# Binder edits against the DNA repair protein RadC

The target is the DNA repair protein RadC from Betaproteobacteria.

Target sequence: MDTATIGAPLASAPHICAPAIASAIAPHEDAVIQAAMAILKARMTVPGCALSSPHVVRDFLLLQMAGLDREVFGVVFLNAQHQVIAFEVMFQGTLTQTSVYPREVLRAALKHNAAAVILAHNHPSGVITPSRADELLTQTLKSALAMVDVRVLDHMVCGHGSAYSFAEHGLLK

Starting binder sequence: DEKIRKEYLKDLEEIKKKLKKKMKKSGGKSEILEILDEVVDSEIKKLKNGNFNEYPSPKIIVALKIIVRAL

Predicted starting complex, target first:
């Protein structure tokens, strides 16, 4: 693996000029992926990014979850300014109410001092239409997090290169 | 899988169209755009070879979309 010098993140410099990041790209897949991640991380430090530029968070989640061969459930944690403060993959395998534990999601939200979250999982099939189980799980987590004053801003279902937003389709009520 | 091949090819061709437009606007003098164009061509070639084990990772296709949008 030839990654020692390729695409070093410029996380301390928001709005880094894309040509500077792109100039570090060798014709290696890992370097291209790291450059894309650096661009997204810089943009996610902008206050209100999740509401004003929701495509940035969507692209971040797609990059994290594309190509996985099993379902994973992840959570983006946001502060009161809706800046992203962390992302954790929390569960793997068939995602049901018995395999996703609200207690663990609440614990992580409190650990990060989150004011809001964005829920995410992938479908290895590439189908982004949520299942009934996905809808039920979302409502369960929304209710649990509301008890500790943490808002669920969205739930994103990620396929191969596209995502379904619960918020855009009115499923967060 | 032929459905996956068609989906990836559609995405990469769209990326290539956007790259060509940006290269035309730069007057053909952007080393970064030329490098990205070569990477896209390499990924398309993997799909045309028909060897499923050598297909592009979905991650590289998503990454290329992000970088091209940023330029």
């Amino acid at each position: 693996m030839d990654t020692a010098t390729i695409g070093a993140p410029l996380a301390s410099a928001p709005h880094i000029c894309a040509p500077a990041i792109a100039s570090a790209i060798a014709p290696h897949e890992d370097a291209v992926i790291q450059a894309a991640m650096a661009i997204l991380k810089a943009r996610m430090t902008v206050p209100g990014c999740a509401l004003s530029s929701p495509h940035v968070v969507r692209d971040f989640l797609l990059l994290q979850m594309a190509g996985l061969d099993r379902e994973v459930f992840g959570v983006v944690f946001l502060n009161a300014q809706h800046q992203v403060i962390a992302f954790e993959v929390m569960f793997q395998g068939t995602l049901t109410q018995t395999s996703v534990y609200p207690r663990e999601v609440l614990r992580a939200a409190l650990k990060h001092n989150a004011a809001a979250v964005i829920l995410a999982h992938n479908h290895p099939s590439g189908v982004i239409t949520p299942s009934r189980a996905d809808e039920l799980l979302t409502q369960t987590l929304k209710s649990a997090l509301a008890m500790v004053d943490v808002r669920v801003l969205d739930h994103m279902v990620c396929g191969h290169g596209s995502a379904y937003s619960f918020a855009e389709h009115g499923l967060l009520k | 899988d032929e459905k996956i091949r068609k989906e990836y090819l559609k995405d990469l061709e769209e990326i290539k169209k956007k790259l060509k437009k940006k290269m035309k606007k730069s007057g053909g003098k952007s080393e970064i755009l030329e490098i990205l164009d070569e990477v896209v061509d390499s990924e398309i070639k993997k799909l045309k070879n028909g060897n499923f084990n050598e297909y592009p990772s979905p991650k590289i296709i998503v990454a290329l979309k992000i970088i091209v949008r940023a330029l």

All structures and binding outcomes here are computed predictions, not measurements.

## Trial 1

Q: The starting design is the first parent sequence, the running best against which edits are judged. What does I66M, in binder helix 3, do?

A: I66M is predicted to impair binding severely. I66 rests against target A36, L40 and D59, whereas the methionine variant has no reliable bound arrangement. This largely hydrophobic site may suit a compact, branched side chain better than a long, flexible one. The edit is dropped.

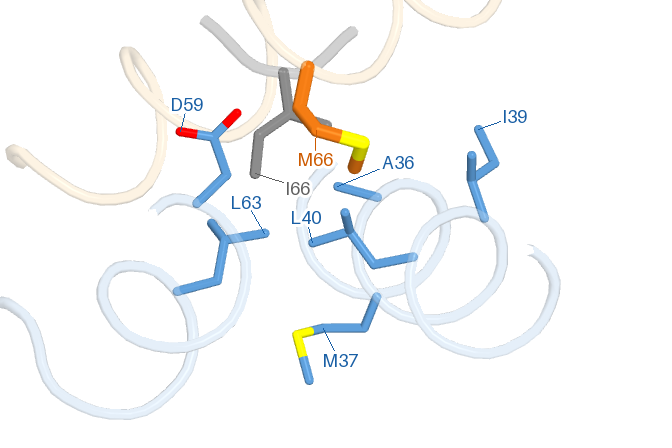
I66M beside target A36, L40, D59 and L63, with the old side chain gray, the new one orange and target residues blue. Dashes in these pictures mark polar contacts in a single prediction; the text counts only contacts that most of the models share.

## Trial 2

Q: How does the binder fare with E43Q in helix 2, I67K in helix 3 and L71F at its end?

A: It is expected to be a weaker binder, so none is kept. Q43 replaces a like-charge encounter with target E29 by a hydrogen bond, seemingly a benefit. However, position 67 moves from target V32 and A36 to A35 and A36, bringing a charge to a nonpolar surface. Neither L71 nor F71 holds a steady target contact. The lysine is a plausible cause, but it is not tested alone.

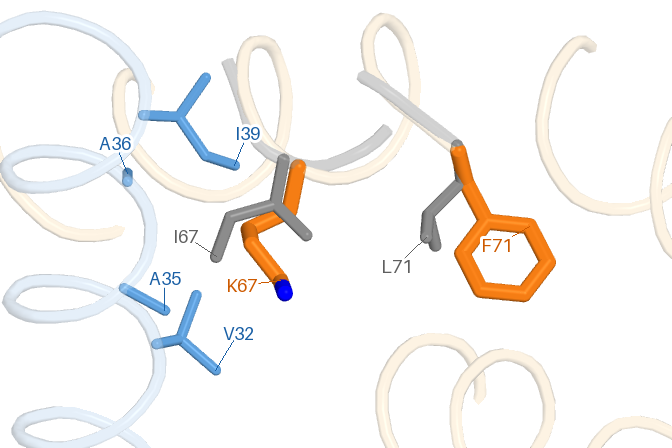
I67K and L71F with target V32, A35, A36 and I39, the old binder overlaid on the new pose.

## Trial 3

Q: What follows from L71A on its own?

A: L71A is predicted to impair binding and is discarded. Neither side chain consistently touches the target, and binder K65 even gains a hydrogen bond to the backbone of target G161. The contacts do not explain the loss.

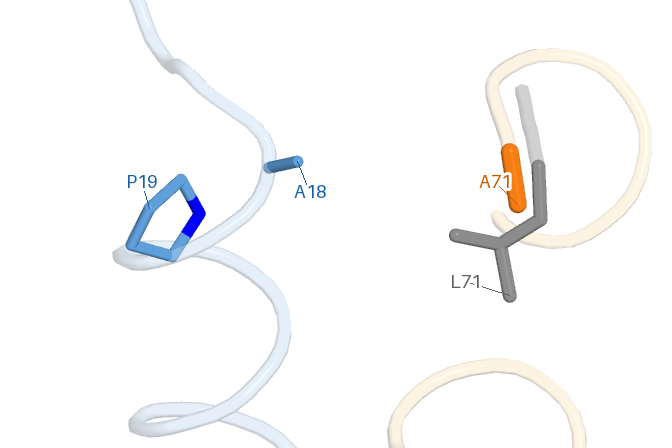
L71A shown with target A18 and P19.

## Trial 4

Q: What is the effect of I66K, in helix 3?

A: A much weaker binder is expected, and I66 stays. Isoleucine lies against target A36, L40 and D59; with lysine, no dependable complex emerges. Although lysine could in principle pair with D59, it is long and unbranched like methionine, and its charge probably sits poorly beside A36 and L40.

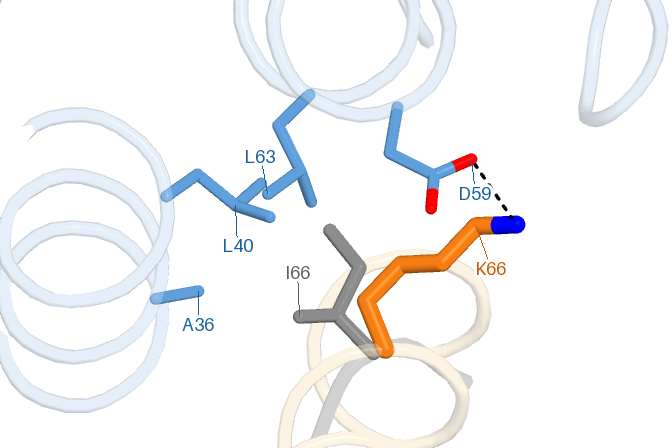
I66K among target A36, L40, D59 and L63.

## Trial 5

Q: What happens when I35W in helix 2 accompanies I66V and L71I?

A: Predicted binding is about unchanged, and the parent sequence stands. V66 keeps the isoleucine's partners and adds target I39. W35 reaches target V32, where I35 has no steady contact, and position 71 remains unengaged. The binder shifts, and its P58 leaves target G67. Valine's apparent acceptability fits a preference for compact, branched residues at 66, though the other edits could mask a cost.

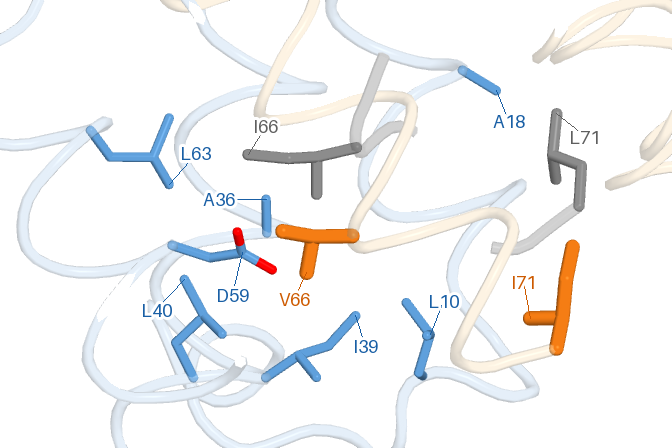
I66V and L71I with target L10, A18, A36, I39, L40, D59 and L63.

## Trial 6

Q: How do I60L and V62T, both in helix 3, perform with L71F?

A: Together they are predicted to impair binding and are set aside. L60 meets target E29 and V32 just as isoleucine does. Binder V62 touches target L62 and L63, but the more polar threonine retains only L63. F71 reaches target M1. Reduced packing at 62 might contribute, but no edit can be singled out.

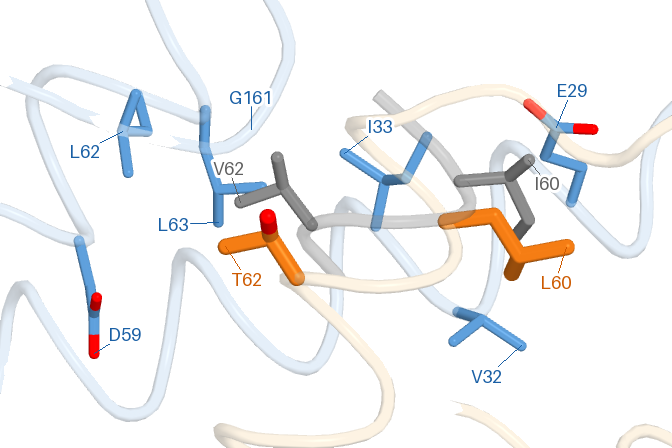
V62T and I60L near target E29, V32, I33, D59, L62 and L63.

## Trial 7

Q: What comes of combining Y8F in helix 1 with I66M and A70I in helix 3?

A: This variant is expected to be a far weaker binder and is not retained. In the parent sequence, Y8 grazes target H160, I66 meets target A36, L40 and D59, and A70 sits against target I39. The variant cannot be placed on the target with confidence. I66M does this by itself, so little can be learned about the other edits.

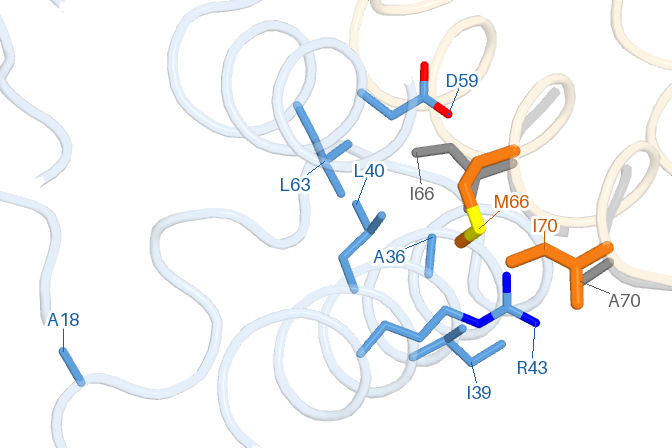
I66M and A70I with target A36, I39, L40, R43, D59 and L63.

## Trial 8

Q: What does I67V, in helix 3, do alone?

A: I67V is predicted to improve binding and enters the parent sequence. The side chain's partners change from target V32 and A36 to A35 and A36. Lysine reaches the same alanines in trial 2, so touching them is probably not enough: a short, nonpolar residue seems to fit this helix face best. The gain comes despite binder K59 losing contact with target A66 and a hydrogen bond to the backbone of target Q64.

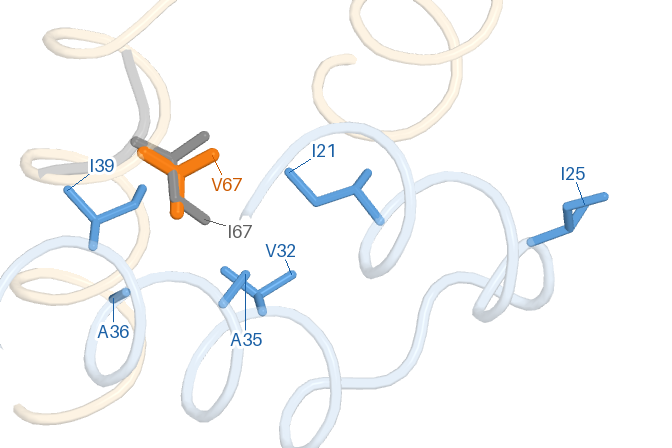
I67V beside target V32, A35, A36 and I39.

## Trial 9

Q: What results from I35L in helix 2 plus P58A and K59Q in helix 3?

A: Binding is predicted to stay much the same, and the edits are not adopted. Position 35 loses contact with target I25. Position 58 stays against target H160 while exchanging G67 for A66. Like the lysine, Q59 touches target I33 and hydrogen-bonds to the backbone of target L63, suggesting that a positive charge is dispensable here.

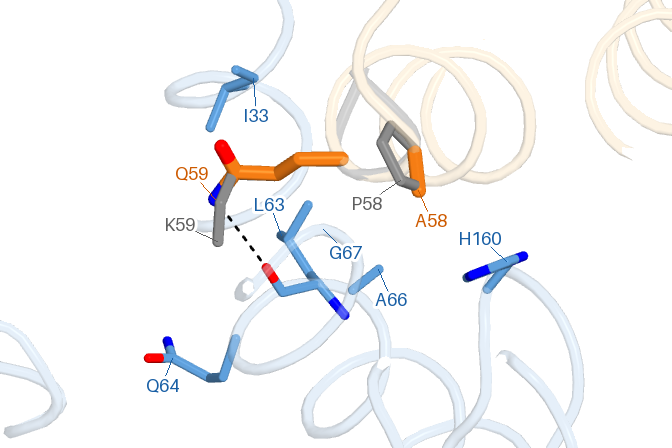
K59Q and P58A with target I33, L63, Q64, A66, G67 and H160.

## Trial 10

Q: How does helix 3 respond to P58V, K59R, V67K and R69H?

A: The set is predicted to impair binding greatly and is rejected. No trustworthy complex is found. In the parent sequence, P58 touches target G67 and H160, K59 engages target I33 and L63, V67 covers target A35 and A36, and R69 forms a salt bridge with target D59. Histidine, usually neutral, would replace that bridge poorly, and lysine again puts charge at 67. Either could matter, as could the other edits.

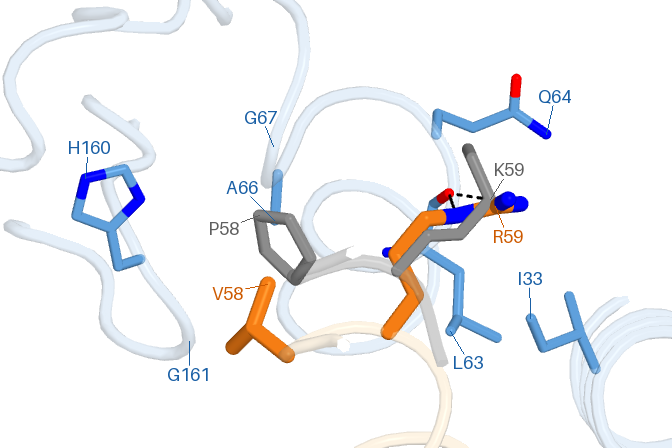
K59R and P58V near target I33, L63, Q64, A66, G67 and H160.

## Trial 11

Q: What do E7K and Y8F in helix 1 do alongside E54P and P58A in helix 3?

A: A stronger binder is expected, and all four join the parent sequence. K7 and P54, at previously unengaged positions, brush target H160, and K7 also skims target S162. F8 and A58 preserve contact with H160, though position 58 gives up target G67. Meanwhile, binder Y55 settles against target G67 and L68, and binder L36 against target V32. Broader coverage of the target's loops may explain the gain, which belongs to the group.

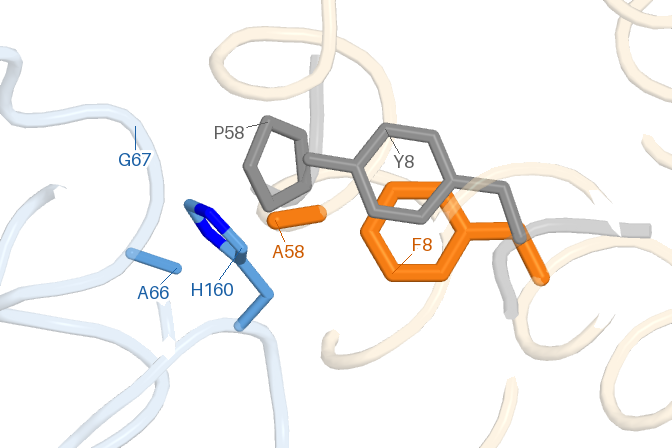
P58A and Y8F beside target A66, G67 and H160.

## Trial 12

Q: What is the outcome of E31R and S42A in helix 2 with I60R in helix 3?

A: They are predicted to impair binding sharply, so the parent sequence is unchanged. Position 31 has no steady contact either way, and position 42 loses target I25. R60 keeps target E29 and I33 but loses V32, with no salt bridge to E29 in return. Binder L36 also leaves V32, while binder I35 and V39 leave target H28. A long, charged residue at 60 may disrupt this hydrophobic patch, although its effect is not isolated.

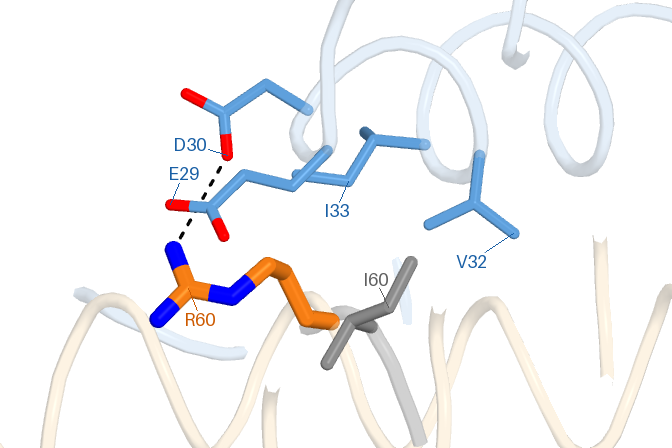
I60R with target E29, D30, V32 and I33.

## Trial 13

Q: How does the design fare with K7N and F8I in helix 1, E43N in helix 2 and Y55R in helix 3?

A: It is expected to be a weaker binder and is not carried forward. Positions 7 and 8 both lose target H160. Y55 spans target G67, L68, D69, P124 and H160; arginine retains G67 and D69 and hydrogen-bonds to the L68 backbone, but loses P124 and H160. The aromatic rings may cover these loops better. N43 hydrogen-bonds to target E29, but, as in trial 2, relieving that repulsion does not rescue the set.

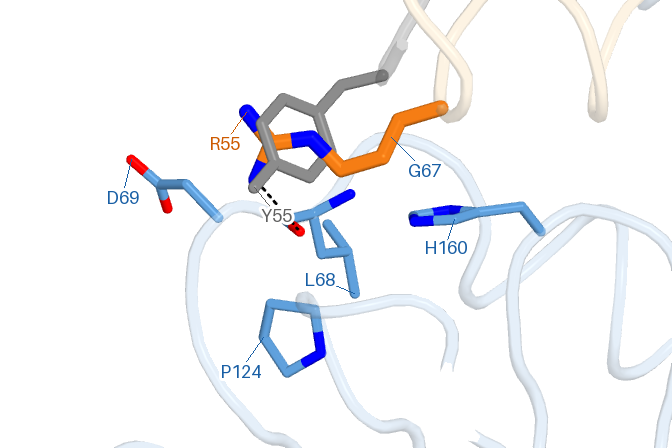
Y55R alongside target G67, L68, D69, P124 and H160.

## Trial 14

Q: What happens with E31L and I32F in helix 2 and V62N in helix 3?

A: The combination is predicted to improve binding and becomes the parent sequence. Position 31 still makes no steady contact, but F32 reaches target A35 from a previously unengaged position. N62 trades valine's packing against target L62 and L63 for a hydrogen bond to the backbone of target H160. Binder V39 gains target V32, while binder Y55 loses H160. Asparagine's amide may reach a backbone partner that threonine cannot, though the credit is shared among the edits.

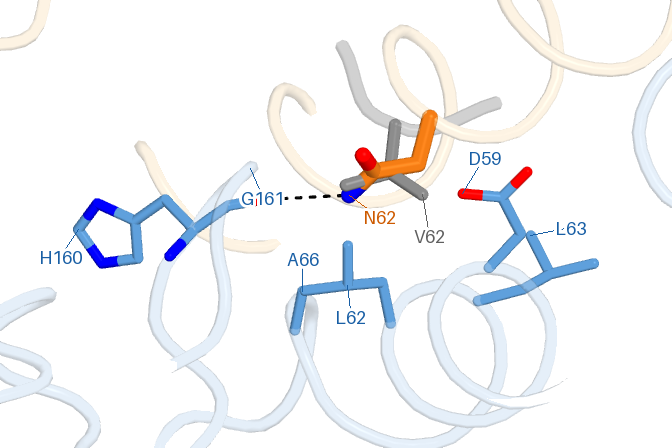
V62N near target D59, L62, L63, A66, H160 and G161.

## Trial 15

Q: What do Y55D, A58E and N62S, all in helix 3, do?

A: They are predicted to impair binding and are left out. D55 keeps only target G67, surrendering L68, D69 and P124, including a hydrogen bond to the P124 backbone. The shorter S62 bonds to the backbone of target L63 instead of H160. E58 adds hydrogen bonds to target G67 and H160, but these apparently do not compensate. Loss of the tyrosine ring is again a possible cause.

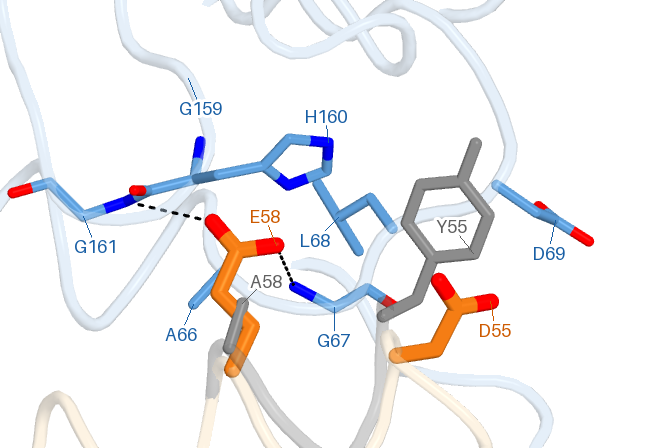
Y55D and A58E with target A66, G67, L68, D69 and H160.

## What RadC wants from a binder

The best design comes from trial 14 and is expected to be a much stronger binder than the start. It carries E7K, Y8F, E31L, I32F, E54P, P58A, V62N and I67V.

Final binder sequence: DEKIRKKFLKDLEEIKKKLKKKMKKSGGKSLFLEILDEVVDSEIKKLKNGNFNPYPSAKIINALKIVVRAL

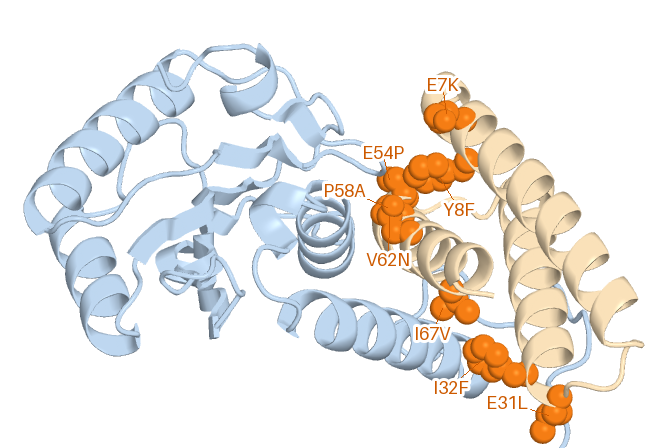
The whole final complex, with the target pale blue, the binder pale orange and side chains that differ from the start as orange spheres.

The predictions favor compact, nonpolar residues along binder helix 3, facing the target helix that carries V32, I33, A35, A36, I39 and L40. The clearest evidence is at 66, which suits isoleucine and apparently tolerates valine, and at 67, where valine outperforms isoleucine. Binder I60, A63, L64 and A70 complete this surface, supported by F32, L36 and V39 from helix 2.

At the target's loops, the favored design has aromatic residues at 8, against H160, and at 55, across G67 to D69 and P124. It also has a small alanine at 58 and an asparagine at 62 that bonds to the H160 backbone. These preferences rest on combined edits and are less certain. Binder R69 and K46 retain salt bridges to target D59 and E29, respectively.

The predictions argue against methionine or lysine at 66 and alanine at 71. More tentatively, they disfavor charged residues at 55, 60 and 67, and giving up nonpolar coverage merely to add hydrogen bonds.